# Side-chain changes in a minibinder against a Planctomycetota thioredoxin family protein

The starting design is a 69-residue minibinder that lays two helices, joined by an acidic loop, against a thioredoxin family protein from Planctomycetota. All structures here are computed models, and all binding outcomes are predictions drawn from them.

Target sequence: MRRITSLVACLGLAATAAVASTTTPAPTAAVEAASAPKAKIGEKAPAFKLKDLNGKEHSLSDFKGKTVVLEWFCPTCPFSGGKSGRSIHSTGQVKKLMANMKKADENAVYLLIDSSTAKMRMTPEQLIKKDKEVVKQLGITAPILIDTDTKVAAAYGARTTPHCYVIDGEGVLRYMGAFSDQAETNYVLKAVTAIKNGSTVSPTEQRPWGCGVKVKK

Starting binder sequence: IIIKIIIFFIKFFKEFKETMKEYKKYQEEIKKNNGDDDDDYDDEEMMKEFMVAMIRQFKNKFKKFLKLL

On the binder's first helix, Y26 rests against target T76, C77, P78 and C211 and hydrogen-bonds to target K119. The helix's earlier turns meet target R86, and its end reaches target K119 to R121. On the second helix, F50 and A53 cover target F79. Each variant is made from, and compared with, the incumbent, the best design up to that point.

## 1. N34H and M46D

With N34H and M46D, the variant comes out ahead of the starting design in the prediction and becomes the incumbent. At the end of the first helix, H34 keeps the asparagine's hydrogen bond to the target K119 backbone and its contact with R121. On the second helix, M46 lies against target K119, whereas D46 hydrogen-bonds to the target G212 backbone. An acid plausibly suits this lysine-bearing surface, but neither change is tested alone.

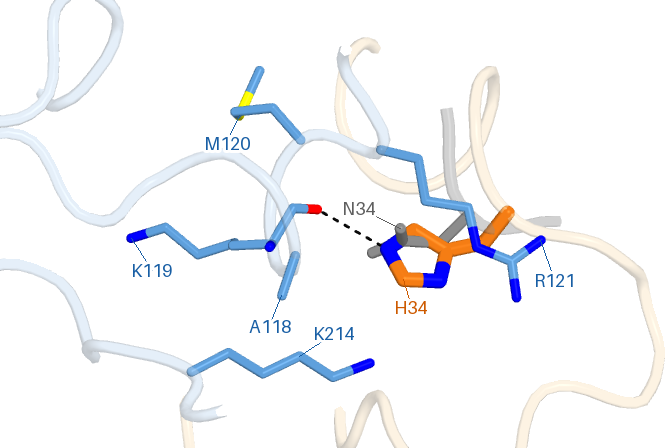
N34H is shown with target K119, M120 and R121, with the old side chain in gray, the new in orange and target residues in blue, as in all close-ups. These views use one predicted model apiece and draw its polar contacts as dashes; the text follows the consensus of the predictions, so the two can differ.

## 2. Y26F and K61A

Pairing Y26F with K61A leaves the variant behind in the prediction. F26 still sits against target T76, C77 and C211 but, lacking a hydroxyl, loses the hydrogen bond to K119. On the second helix, A61 removes a positive charge near target R86 and makes no lasting contact. The lost hydrogen bond is the likelier cost, though the pairing leaves this open.

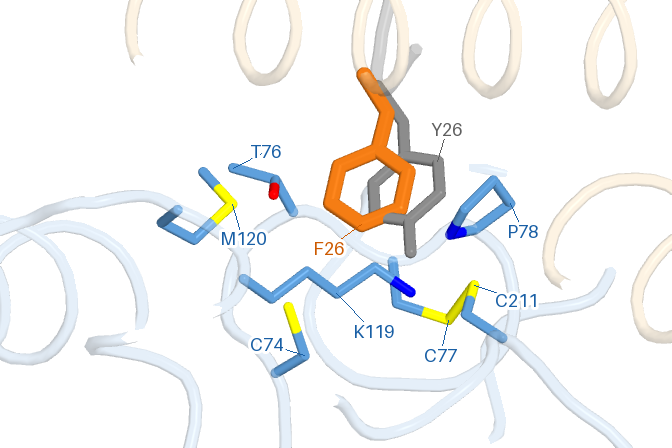
Y26F is shown with target T76, C77, P78, K119 and C211.

## 3. Y26L

Y26L on its own comes out behind in the prediction. Leucine reaches target T76 and M120 but gives up the tyrosine's contacts with C77, P78 and C211 and its hydrogen bond to K119. A shorter, aliphatic side chain apparently cannot span this patch.

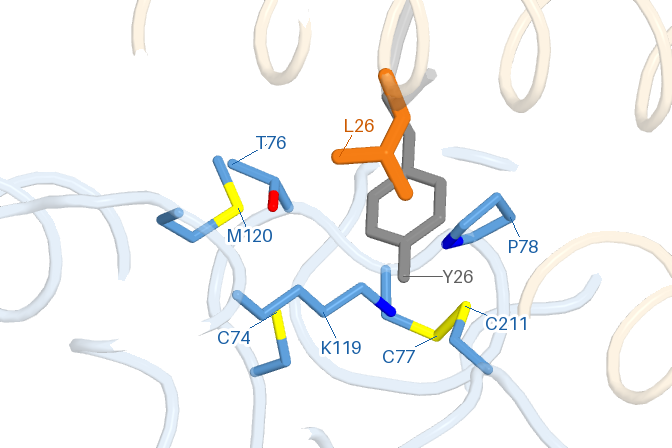
Y26L is shown with target T76, C77, P78, M120 and C211.

## 4. A53T and K61Q

The prediction puts A53T with K61Q ahead, and both are carried forward. On the second helix, T53 keeps the alanine's contacts with target F79 and W209 and adds a hydrogen bond to the G210 backbone. Q61 replaces a positive charge near target R86 with a neutral amide that hydrogen-bonds to the target Q182 backbone. Either could contribute to the gain.

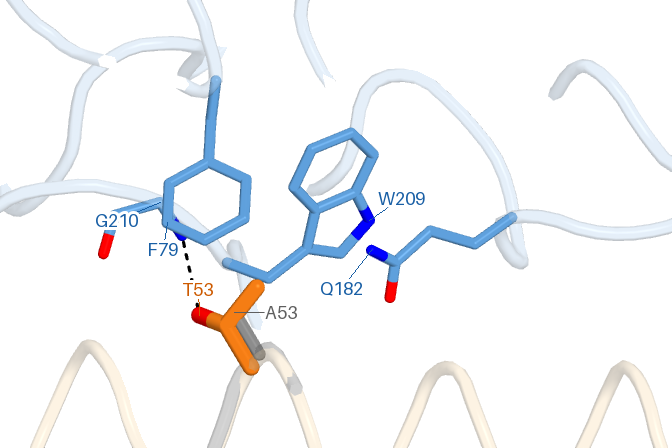
A53T is shown with target F79, W209 and G210.

## 5. I30E

I30E comes out far behind in the prediction. In the first helix, I30 lies against target K119 and M120. Glutamate forms a salt bridge with K119 but loses M120, as does neighboring binder E29. Nonpolar cover for the methionine and the lysine's hydrocarbon stem seems to be worth much more than an ion pair.

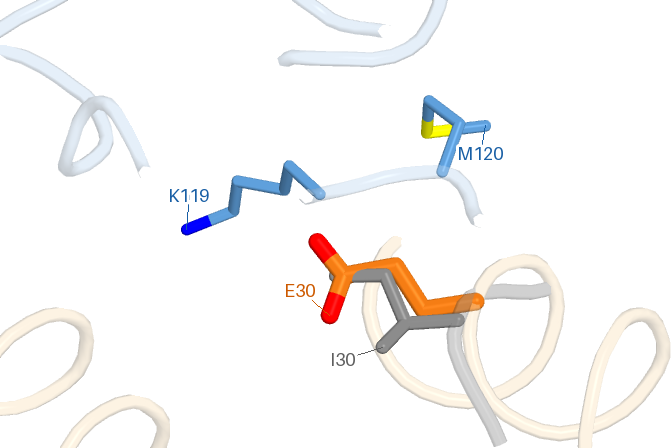
I30E is shown with target K119 and M120.

## 6. E22G

With E22G, the variant comes out about level in the prediction, and the incumbent stays. E22, in the first helix, touches target K83 and S84, which glycine only grazes. These contacts appear to add little.

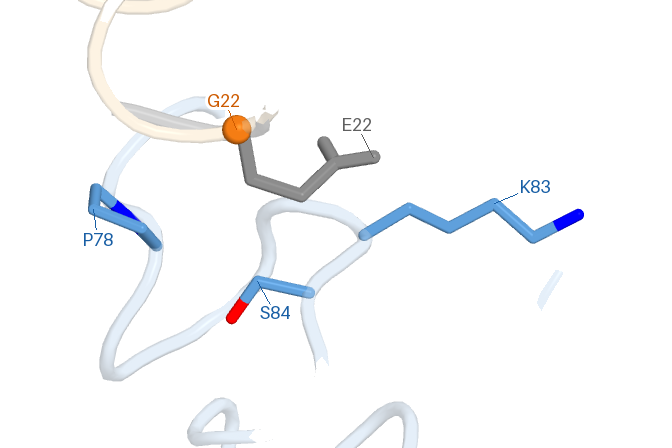
E22G is shown with target P78, K83 and S84, with the old binder superposed on the new pose.

## 7. D40N

D40N makes little difference in the prediction and is not kept. In the binder's loop, D40 forms a salt bridge with target R121 and a backbone hydrogen bond to K214, while N40 holds no lasting contact. Such exposed pairings may be worth little because water competes for them.

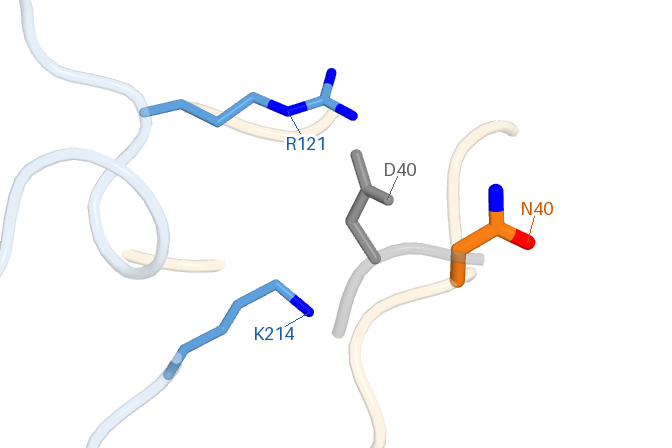
D40N is shown with target R121 and K214.

## 8. F12N and T19P

Together, F12N and T19P fall far behind in the prediction. Both lie in the first helix. F12 only brushes target R86, and N12 has no stable contact. P19 keeps the threonine's contact with R86 but loses target F79. Proline lacks the backbone hydrogen that a helix needs and may distort it, although losing the phenylalanine could also matter.

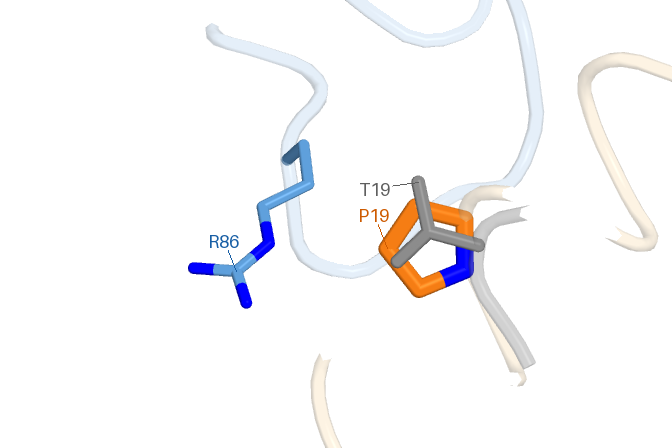
T19P is shown with target R86, with the old binder superposed on the new pose.

## 9. D40Y

The D40Y variant comes out roughly even with the incumbent in the prediction and is set aside. Tyrosine only skims target A118, R121 and K214, while binder D37 takes over the salt bridge to R121. As with asparagine, the loop tolerates losing this acid, perhaps because it has others nearby.

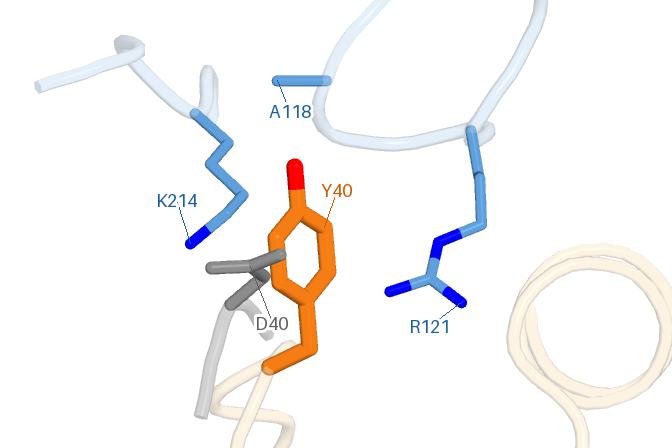
D40Y is shown with target A118, R121 and K214, with the old binder superposed on the new pose.

## 10. H34E and Q61Y

Combining H34E and Q61Y puts the variant behind in the prediction. E34 lies against target R121 as the histidine does, but forms no salt bridge despite the opposite charges. Y61 loses the glutamine's hydrogen bond to the target Q182 backbone and finds no replacement. That loss may explain the result, but the changes are not separated.

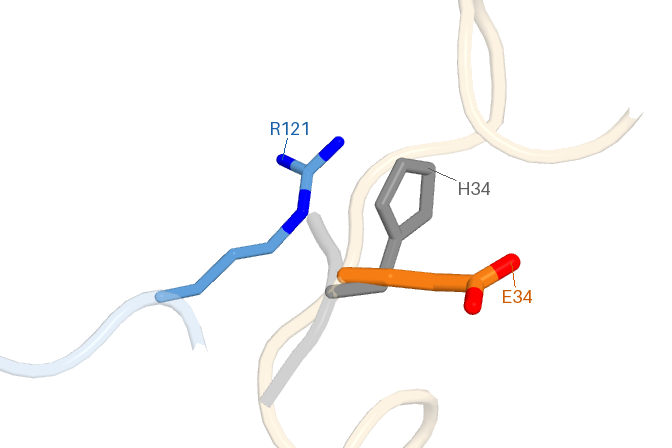
H34E is shown with target R121.

## 11. Q61W

Alone, Q61W comes out behind in the prediction. Like tyrosine, tryptophan gives up the bond to the target Q182 backbone and makes no sustained contact. Nearby, binder Q57 and K64 lose their contacts with target Q182 and E184. This polar edge seems to suit a flexible amide better than a bulky ring.

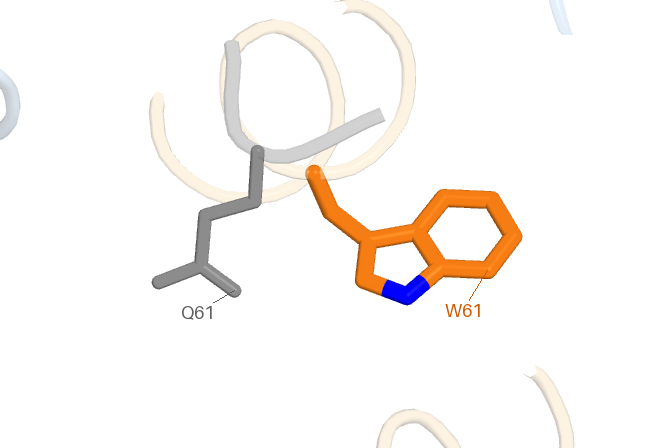
Q61W is shown with the old binder superposed on the new pose and no target residue close enough to draw.

## 12. Y23F

Y23F comes out far ahead in the prediction and gives the new incumbent. Both rings, in the first helix, rest on target P78, so the direct contact does not explain the gain. New hydrogen bonds appear on the second helix, from R56 to the target P208 backbone, Q61 to target R86 and K64 to the target A183 backbone. Removing a hydroxyl from a nonpolar setting may let the binder settle more favorably.

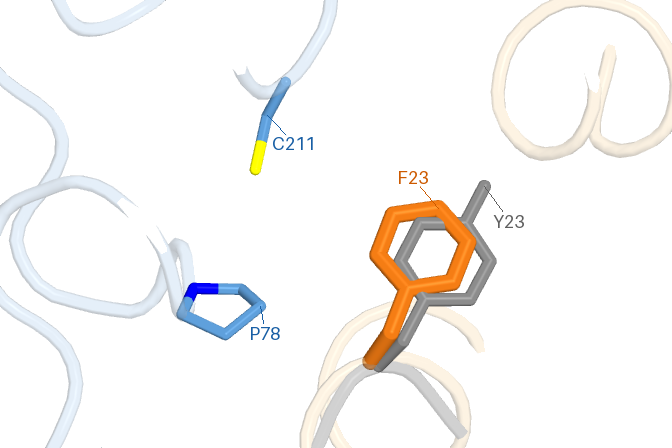
Y23F is shown with target P78 and C211, with the old binder superposed on the new pose.

## 13. H34R and N60D

The variant with H34R and N60D ends up behind in the prediction. R34 hydrogen-bonds to the backbone of target A118 as well as K119, but brings a positive charge close to R121. On the second helix, D60 loses the asparagine's hydrogen bond to the target D181 backbone and sits against that acidic residue. Either pairing of like charges could be responsible.

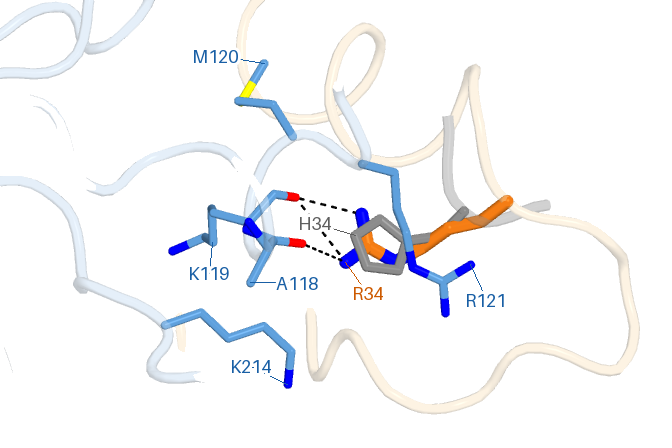
H34R is shown with target A118, K119 and R121.

## 14. I2S and Y26W

I2S with Y26W comes out behind in the prediction. Binder position 2 has no lasting target contact with either residue. W26 covers the tyrosine's patch and hydrogen-bonds to target T76, but loses the hydrogen bond to K119, and the second-helix bonds gained with F23 disappear. All three replacements for Y26 lack the K119 bond, which suggests that it matters, though an effect of I2S cannot be excluded.

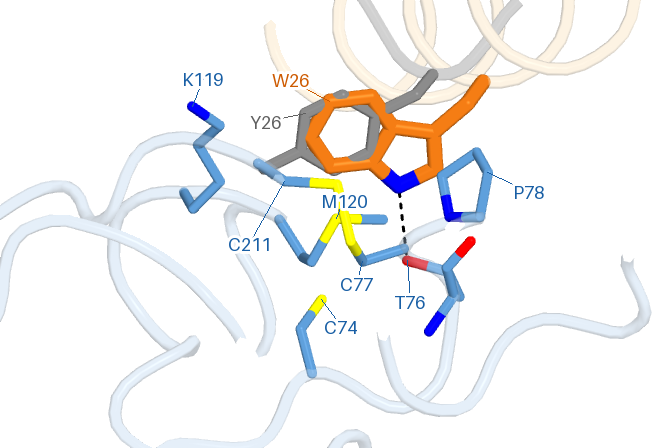
Y26W is shown with target T76, C77, P78, K119 and C211.

## 15. E29T and E49A

In the prediction, E29T with E49A comes out about level, leaving the incumbent in place. T29, in the first helix, keeps the contact with target M120. A49, in the second, gives up contact with target T160 and a salt bridge to R207, and only grazes G210. That salt bridge looks dispensable, unless T29 offsets its loss.

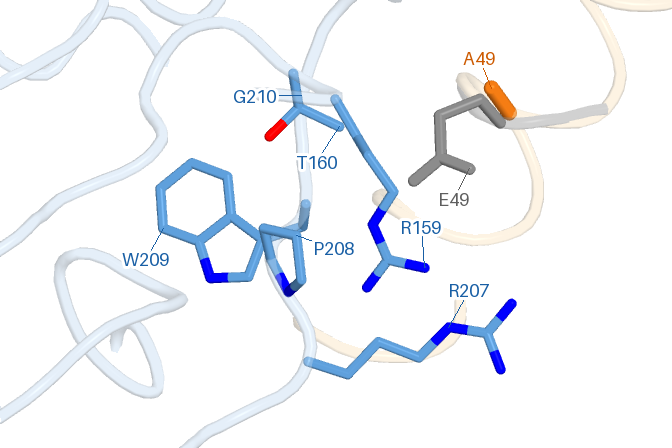
E49A is shown with target T160, R207 and G210.

## 16. F12D and F50W

The prediction places F12D with F50W far behind. D12, like F12, makes only glancing contact with target R86, and W50, like F50, lies on target F79. The second-helix hydrogen bonds gained with F23 are lost. The larger ring may disturb the fit, but both variants that replace F12 fare poorly, so that residue may support the binder's own fold.

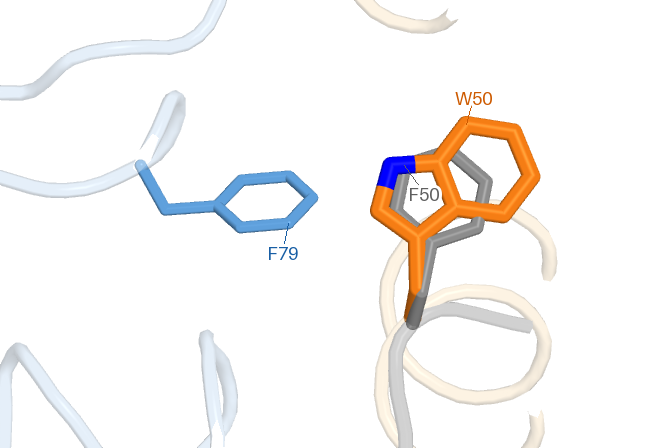
F50W is shown with target F79.

## 17. F23Y and N33K

With F23Y and N33K, the variant comes out far behind in the prediction. Y23 still rests on target P78. Near the end of the first helix, K33 touches target M120 but loses the asparagine's hydrogen bond to its backbone, and binder I30 also loses contact with M120. Reversing the favorable Y23F change could account for much of the drop, so the lysine's share is unknown.

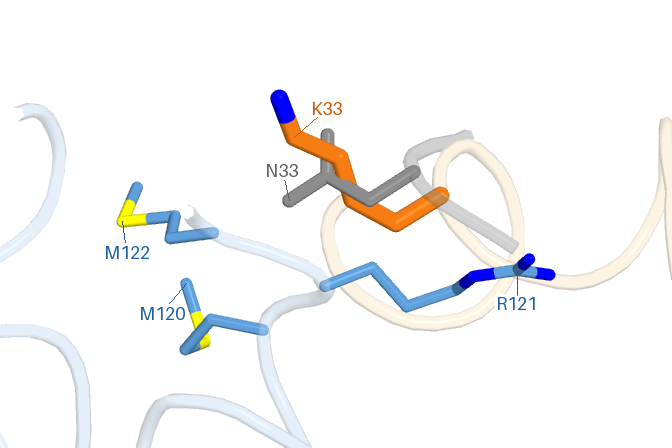
N33K is shown with target M120, R121 and M122.

## The resulting design

The best design overall is variant 12, which carries Y23F, N34H, M46D, A53T and K61Q. It comes out far ahead of the starting design in the prediction, with a confidently modeled interface.

Final binder sequence: IIIKIIIFFIKFFKEFKETMKEFKKYQEEIKKNHGDDDDDYDDEEDMKEFMVTMIRQFKNQFKKFLKLL

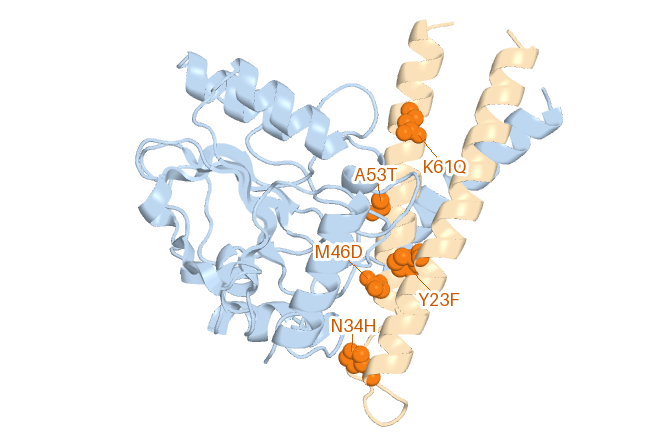
The whole final complex is shown with the target in pale blue, the binder in pale orange and side chains that differ from the start as orange spheres.

## What the target wants from a binder

The predictions favor a largely nonpolar center on the binder's first helix. The best-supported choices are phenylalanine at 23 against target P78, tyrosine at 26 spanning target T76 to P78 and C211 while hydrogen-bonding to K119, and isoleucine at 30 over target K119 and M120. On the second helix, F50 and T53 cover target F79.

Around this center, the predictions favor polar side chains that reach the target backbone: binder N33, H34, D46, T53, N60 and Q61. Of these, only Q61 is supported by a single-change variant. Binder positions 22 and 40 appear tolerant, as do 29 and 49 when changed together.

The predictions disfavor a hydroxyl on the ring at 23, leucine at 26, an acid at 30 and a bulky ring at 61. Paired changes also suggest avoiding proline at 19, a polar residue at 12, tryptophan at 50 and like charges beside target R121 or D181.